Mutating a minibinder against a bacteriophage protein

The target was a bacteriophage protein with this sequence: MPYIIQNVQGPAPLAVGERIWGDATEIDFGAMTSCIALVEQTPGQPTSVRGIHLSIVSADGTPVYDPASNVAGQVGTIMQPSGNLRACLGRIDVWQASESQQLRDFFAGLMQSLDMTTWVPLPDGNLRVRFNGGVIQYREGTGAWIDV

The starting binder had this sequence: DERFREFLDYYERHEGLDEDGREFFDALLDNADDIFEAFAWLSKLVREHDNPLLPRYQRALKDNIGEFEREVKRRREARQ

Here is the predicted structure of the unmutated complex.
Amino acid sequence: MPYIIQNVQGPAPLAVGERIWGDATEIDFGAMTSCIALVEQTPGQPTSVRGIHLSIVSADGTPVYDPASNVAGQVGTIMQPSGNLRACLGRIDVWQASESQQLRDFFAGLMQSLDMTTWVPLPDGNLRVRFNGGVIQYREGTGAWIDV
Amino acid sequence: DERFREFLDYYERHEGLDEDGREFFDALLDNADDIFEAFAWLSKLVREHDNPLLPRYQRALKDNIGEFEREVKRRREARQ
């Protein structure tokens, strides 16, 4: 089974679980234990964020770097070049320092393809994001909102 | 392949898997080369068997892949 990123729609805070993407004024990614979130100001919607929740593997055991799945291509279709603010948040250490060269290479290539220069490495925990006051903000658990 | 056979031998002997899976994960992590191989082996067992604990183990591995990857690395380094 290929690794597929599926769209979700709903009210804020929008629940964006593993291998899901969506747009909302606030996104709740839930618990982040090995995942990363790719976020941007939603094109054409100045108060919304777009978020993609990437897991290392699919439920069927397909790794995110599976060539047949073309996850980088799926991400590129969702987060097209726009000039909008972008960030990568979450367990970046798991991806960047993985023992798997395939995962390390996938992560590096994905960050380069998105021109992603803003990285927010975070520990395990619940993650929310929003666009507010001209910036992307994130929140760990019940903590304060922090500017990216 | 010898490593997968050793893990499979463990699974076949322990039909009454327990809920926390400590011994199961010890066998899995002691034998797999990396966390992606471990996940692939477990996913195969989930597809091929009707033991309800296997999907729970699969969920635990997926939700904690970073921790399990660090543990696989630690076990490999301890053997060098």
């Amino acid at each position: 089974m290929p690794y597929i990123i599926q769209n979700v729609q709903g009210p804020a805070p929008l629940a964006v679980g593993e291998r899901i993407w969506g747009d909302a004024t606030e996104i709740d990614f839930g618990a982040m234990t090995s995942c990363i979130a790719l976020v941007e100001q939603t094109p054409g919607q100045p108060t919304s964020v777009r978020g993609i929740h990437l897991s290392i593997v699919s439920a069927d055991g397909t790794p995110v770097y599976d060539p047949a799945s073309n996850v980088a291509g799926q991400v590129g279709t969702i987060m097209q070049p726009s000039g909008n603010l972008r960030a990568c948040l979450g367990r970046i250490d798991v991806w960047q320092a993985s023992e798997s060269q395939q995962l390390r290479d996938f992560f590096a290539g994905l960050m380069q393809s998105l021109d992603m220069t803003t990285w927010v490495p975070l520990p395990d925990g619940n993650l929310r994001v929003r666009f507010n006051g001209g910036v992307i903000q994130y929140r760990e658990g019940t903590g304060a909102w922090i500017d990216v | 392949d010898e490593r997968f056979r050793e893990f499979l031998d463990y699974y076949e002997r322990h039909e009454g898997l327990d809920e926390d899976g400590r011994e199961f994960f010890d066998a899995l992590l002691d034998n797999a080369d990396d966390i992606f191989e471990a996940f692939a082996w477990l996913s195969k067992l989930v597809r091929e068997h009707d033991n309800p604990l296997l999907p729970r183990y699969q969920r635990a591995l997926k939700d904690n892949i970073g921790e399990f990857e660090r543990e696989v690395k630690r076990r490999r380094e301890a053997r060098q």

All structures and binding outcomes described here were predicted by computer, and none was measured.

The first mutant carried F39A, in helix 3 of the binder. The starting design served as the reference, the best design so far, but it could not be placed reliably on the target, so F39 had no assignable partners. The flag on F39A was a predicted loss of affinity. The mutant had no reliable placement either, though losing the aromatic ring may have removed useful nonpolar surface.

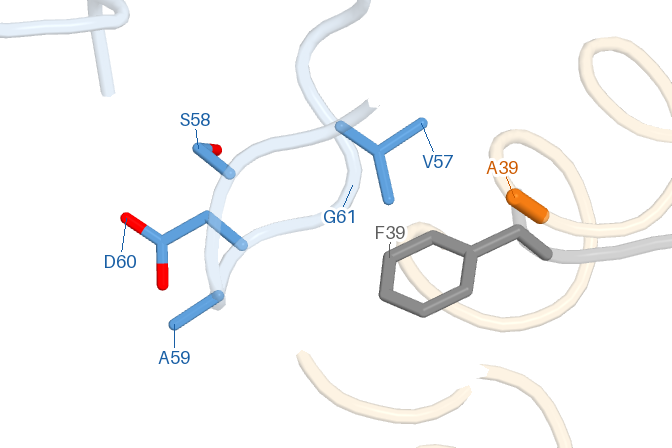
Binder mutation F39A, with the old side chain in gray, the new one in orange and target residues V57 to G61 in blue. Throughout, dashed lines are the polar contacts of just the one model drawn; the text counts only contacts that most of the models share.

F36T and F39I together replaced two helix 3 phenylalanines, neither with known contacts. The bottom line was poorer predicted binding. Both new residues were smaller and branched at the beta carbon, a shape that can sit awkwardly in helices, but their effects could not be separated here.

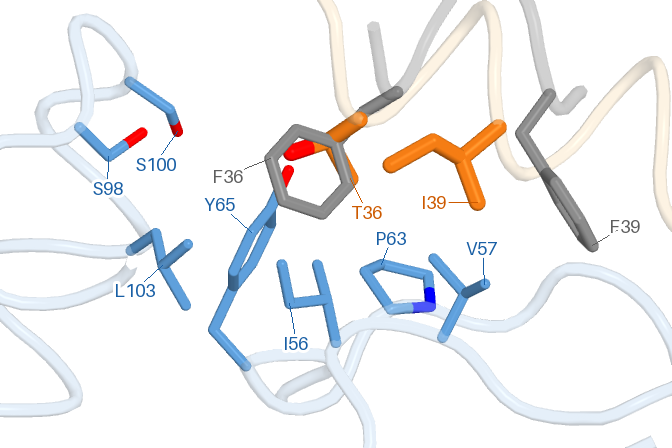
F36T and F39I, with target residues including I56, V57, P63 and Y65.

Q58R put a positive charge on helix 4, in place of a glutamine with undetermined partners. It was predicted to leave binding about unchanged, and the reference stayed. Exchanging one long polar side chain for another apparently mattered little.

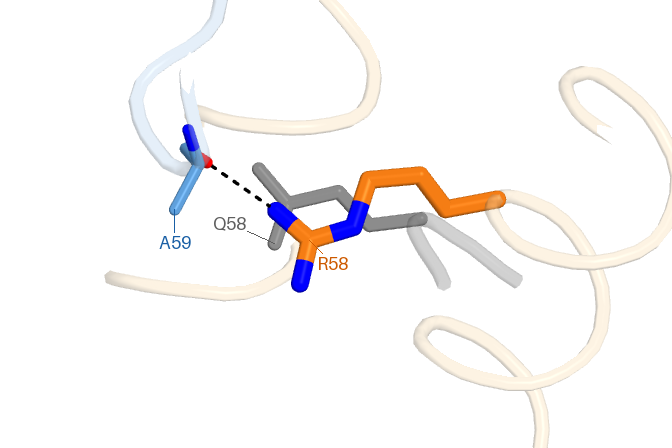
Q58R, with target residue A59.

I65Q replaced a hydrophobic helix 4 residue, also without defined contacts, with a polar amide. Computed binding came out weaker than for the reference. The mutant's position remained uncertain, but the result suggested a preference for nonpolar chemistry at 65.

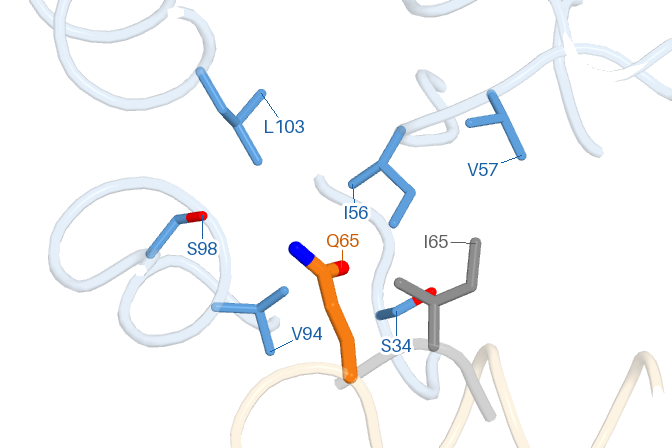
I65Q, with target residues including I56, V94 and L103.

F39I was next made alone, exchanging the helix 3 ring for a branched aliphatic group. Judged against the reference, its modelled hold on the target was looser. With alanine and isoleucine both falling short, the size or flat shape of phenylalanine seemed to matter beyond simple hydrophobicity.

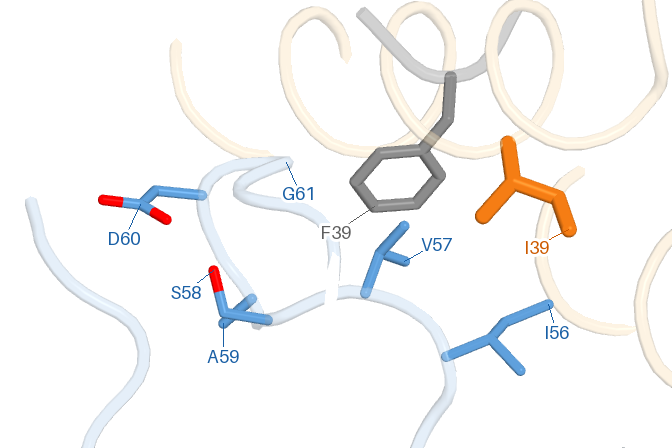
F39I, with target residues I56 to G61.

R47E reversed the charge of a helix 3 arginine whose partners were unresolved. Against the reference, it lost on predicted binding. No contacts were available to explain this, although an acidic patch nearby would have favored arginine and repelled glutamate.

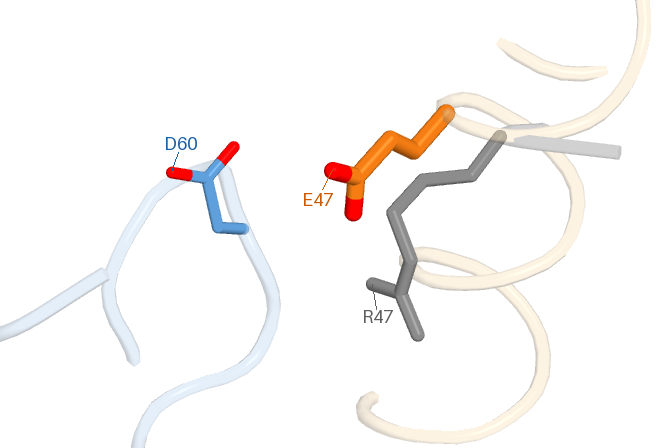
R47E, with target residue D60.

D63T exchanged a helix 4 aspartate, with no established contacts, for neutral threonine. The prediction flagged a drop in affinity. Either the missing carboxylate or the added branch could have been responsible, and there was no dependable complex to decide between them.

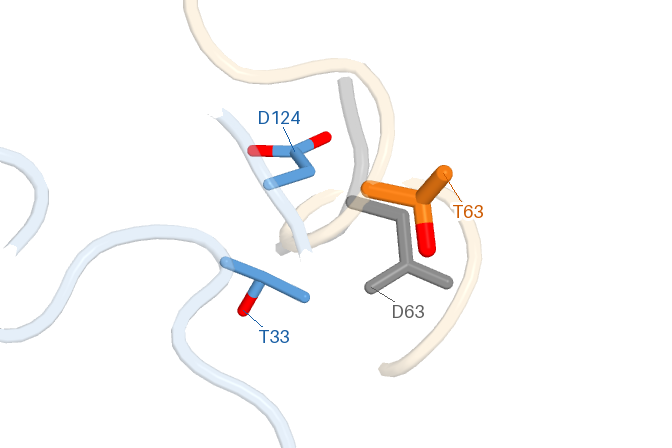
D63T, with the old binder laid onto the new pose and target residues T33 and D124 shown.

S43N and Q58F enlarged a small polar residue in helix 3 and put an aromatic ring on helix 4. Neither original residue had known partners. The pair was predicted to make a poorer binder than the reference. This mutant alone could not show which mutation carried the cost.

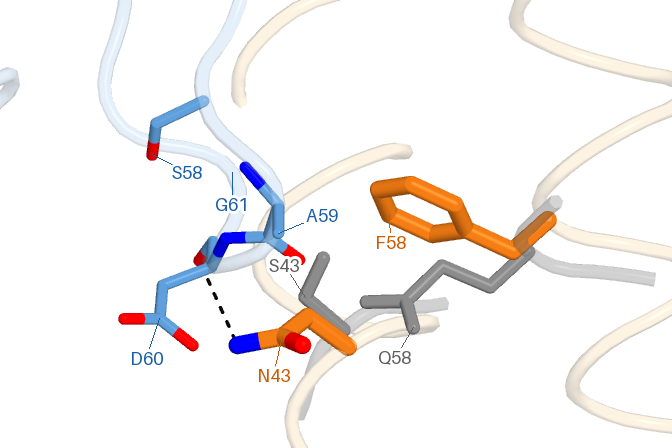
S43N and Q58F, with target residues S58 to G61.

A40G and Q58M removed a methyl group from helix 3 and gave helix 4 a flexible nonpolar side chain, again at sites without defined contacts. Modelled binding came out weaker than for the reference. Glycine tends to destabilize helices, which offered one possible reason, but neither mutation was tested alone.

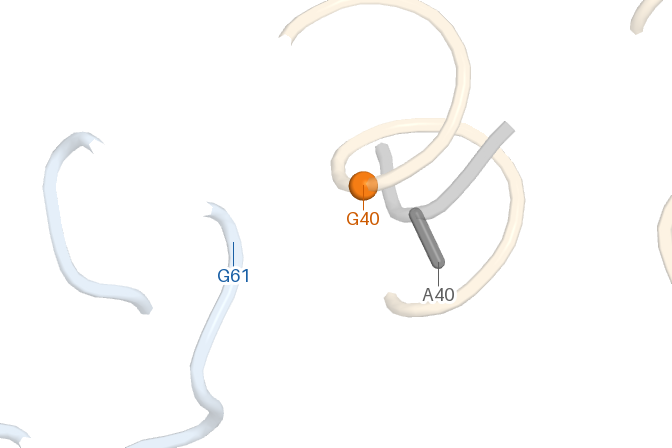
The A40G site, with target residue G61.

F39V and I65L changed one residue each in helices 3 and 4, keeping both hydrophobic. The predicted hold on the target was looser than that of the reference. No new contacts could be trusted. The loss fitted the earlier results for smaller residues at 39, though leucine's share remained unknown.

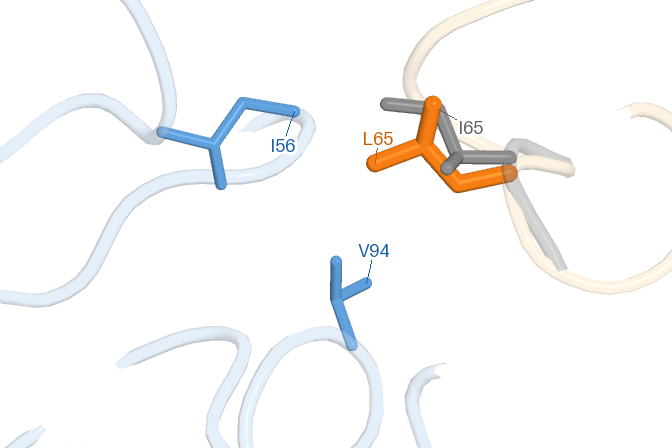
The I65L site, with the old binder laid onto the new pose and target residues I56 and V94 shown.

E69K turned a helix 4 glutamate, its partners unknown, into a positively charged lysine. In the prediction, it lost to the reference on binding. Lysine could not accept hydrogen bonds as the carboxylate could, so either that difference or the reversed charge may have hurt.

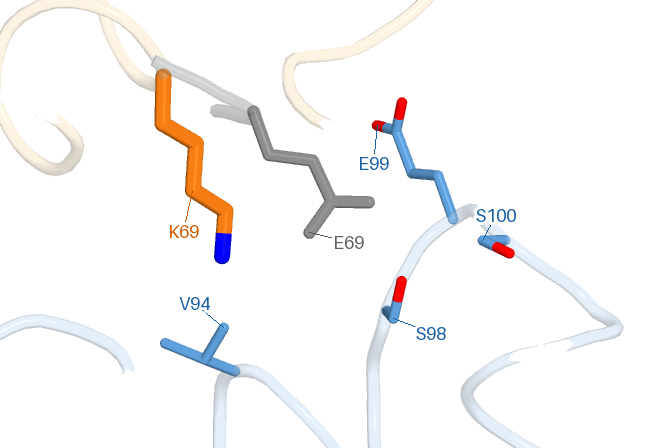
E69K, with target residues V94, S98, E99 and S100.

E69M and R70G removed two adjacent charges from helix 4, neither with an assigned partner. The bottom line was poorer computed binding. Methionine kept roughly the reach of glutamate without its polar tip, while glycine may have loosened the helix, and either could have contributed.

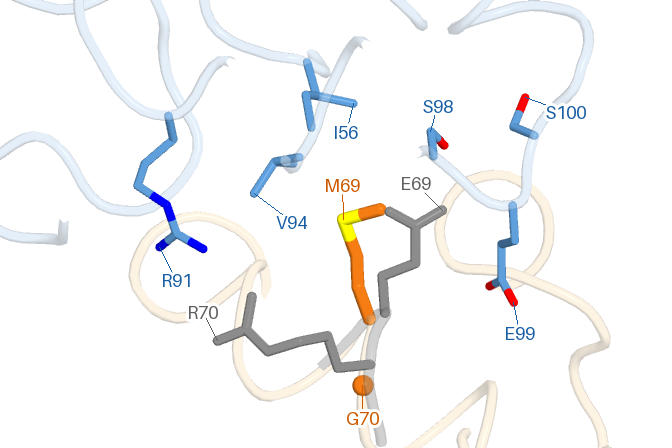
E69M and R70G, with target residues including R91, V94, S98 and E99.

E69N replaced the same glutamate with a shorter, neutral amide. It was predicted to leave the design a poorer binder. Contacts again offered no explanation, but all three mutants at 69 were consistent with a need for the length and charge of glutamate.

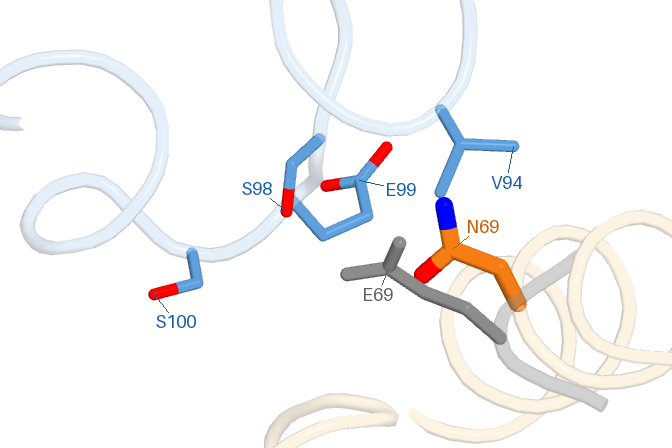
E69N, with target residues V94, S98, E99 and S100.

Q58F was then made alone, replacing the helix 4 glutamine whose contacts were undefined. Predicted binding came out far stronger than for the reference, and this mutant became the new reference. The binder now had a well-defined position, with F58 resting against target A59. A rigid nonpolar ring covering that small loop residue plausibly supplied an anchor that glutamine and arginine could not.

This also clarified the earlier pairing of S43N with Q58F. That mutant differed from this one only by N43, so asparagine there had more than cancelled the predicted benefit. A useful mutation had been hidden by its companion.

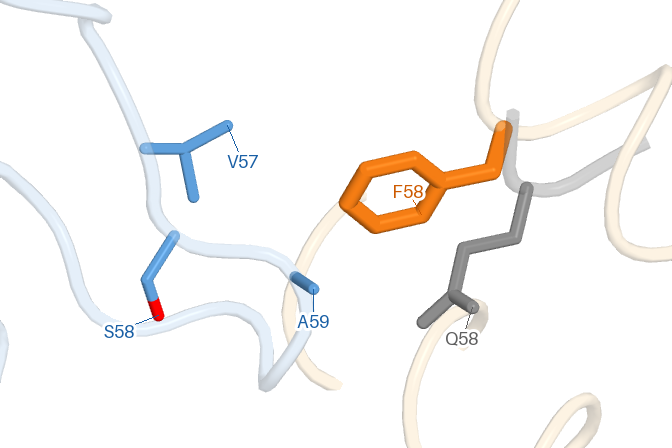
Q58F, with target residues V57, S58 and A59.

I65W was made with F58 retained. In the reference, I65 of helix 4 lay against target I56, in a loop, and target V94, in a helix. The mutant's modelled hold on the target was far looser. W65 kept the contact with I56 but touched target V57 instead of V94. Helix 3 was affected too, as binder F36 gained a contact with target V57 and binder F39 lost its contact with target I56. The double ring was probably too bulky for the space between I56 and V94 and shifted the surrounding packing. The mutation was not kept.

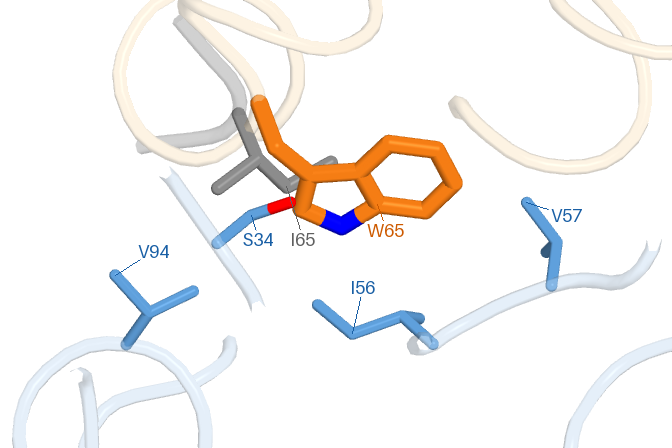
I65W, with target residues S34, I56, V57 and V94.

S43A and I65F were added together to the Q58F reference. Binder S43 had touched target D60 and hydrogen bonded to its backbone, while I65 had contacted target I56 and V94. Against the reference, the pair won on predicted binding, and both were kept. A43 still touched D60, without the hydrogen bond. F65 retained I56 and V94 and also reached target L103. Elsewhere, binder F36 lost contact with target S100, and binder F39 with target I56.

A single ring may have filled this hydrophobic site more fully than isoleucine while fitting better than tryptophan, and alanine may have steadied helix 3. Neither mutation was tested alone, so the gain belonged to the pair. Because the contact between F39 and I56 disappeared here as well, its loss alone was unlikely to explain the tryptophan result.

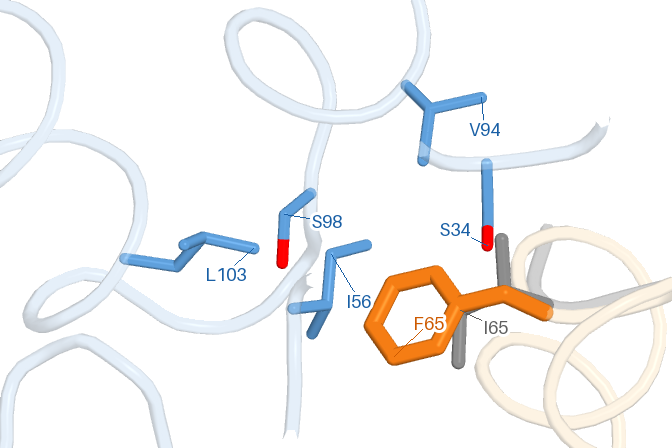
The I65F site, with target residues S34, I56, V94, S98 and L103.

The best design overall carried S43A, Q58F and I65F. It had a confidently modelled interface and was predicted to bind far better than the starting design. Its sequence was: DERFREFLDYYERHEGLDEDGREFFDALLDNADDIFEAFAWLAKLVREHDNPLLPRYFRALKDNFGEFEREVKRRREARQ

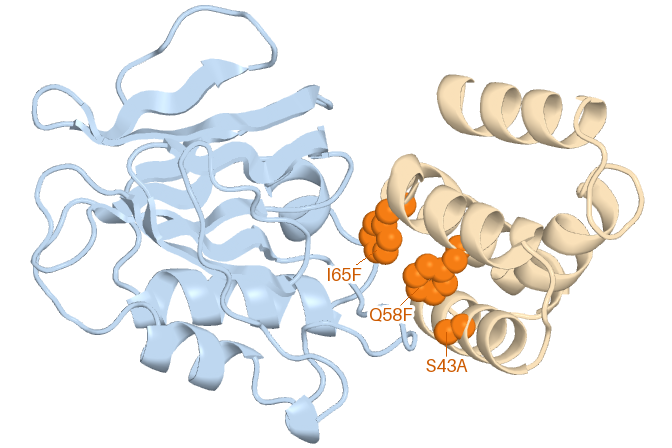
The whole final complex, with the target in pale blue, the binder in pale orange and the side chains that differ from the start as orange spheres.

Taken together, the predictions favored a binder that presented phenylalanines from helices 3 and 4 to the target's nonpolar surface. Binder F58 covered target V57 and A59, and provided the one large gain traceable to a single mutation. F65 met target I56, V94 and L103, F39 lay against target V57, and F36 touched target I56, P63 and Y65. At position 43, beside target D60, the favored designs had a small residue, either serine or alanine.

Around this center, the predictions favored matched polar side chains, whose final contacts suggested reasons for several early losses. Binder R47 formed a salt bridge with target D60 and hydrogen bonded to its backbone, roles that glutamate could not fill. Binder D63 hydrogen bonded to target T33. Binder E69 hydrogen bonded to target S98 and the backbone of E99 and S100, a loop that appeared suited to a long acidic side chain. Binder R59 and K62 formed salt bridges with target E18, as did binder K73 with target E99, although these three positions were never varied and K62 also lay near the like charge of target R19.

The changes to avoid, according to the predictions, were smaller aliphatic residues at 39, asparagine at 43, charge reversal at 47, threonine at 63, glutamine or tryptophan at 65, and replacement of the glutamate at 69. Glycine within the helices was also suspect, though it was only tried alongside other mutations.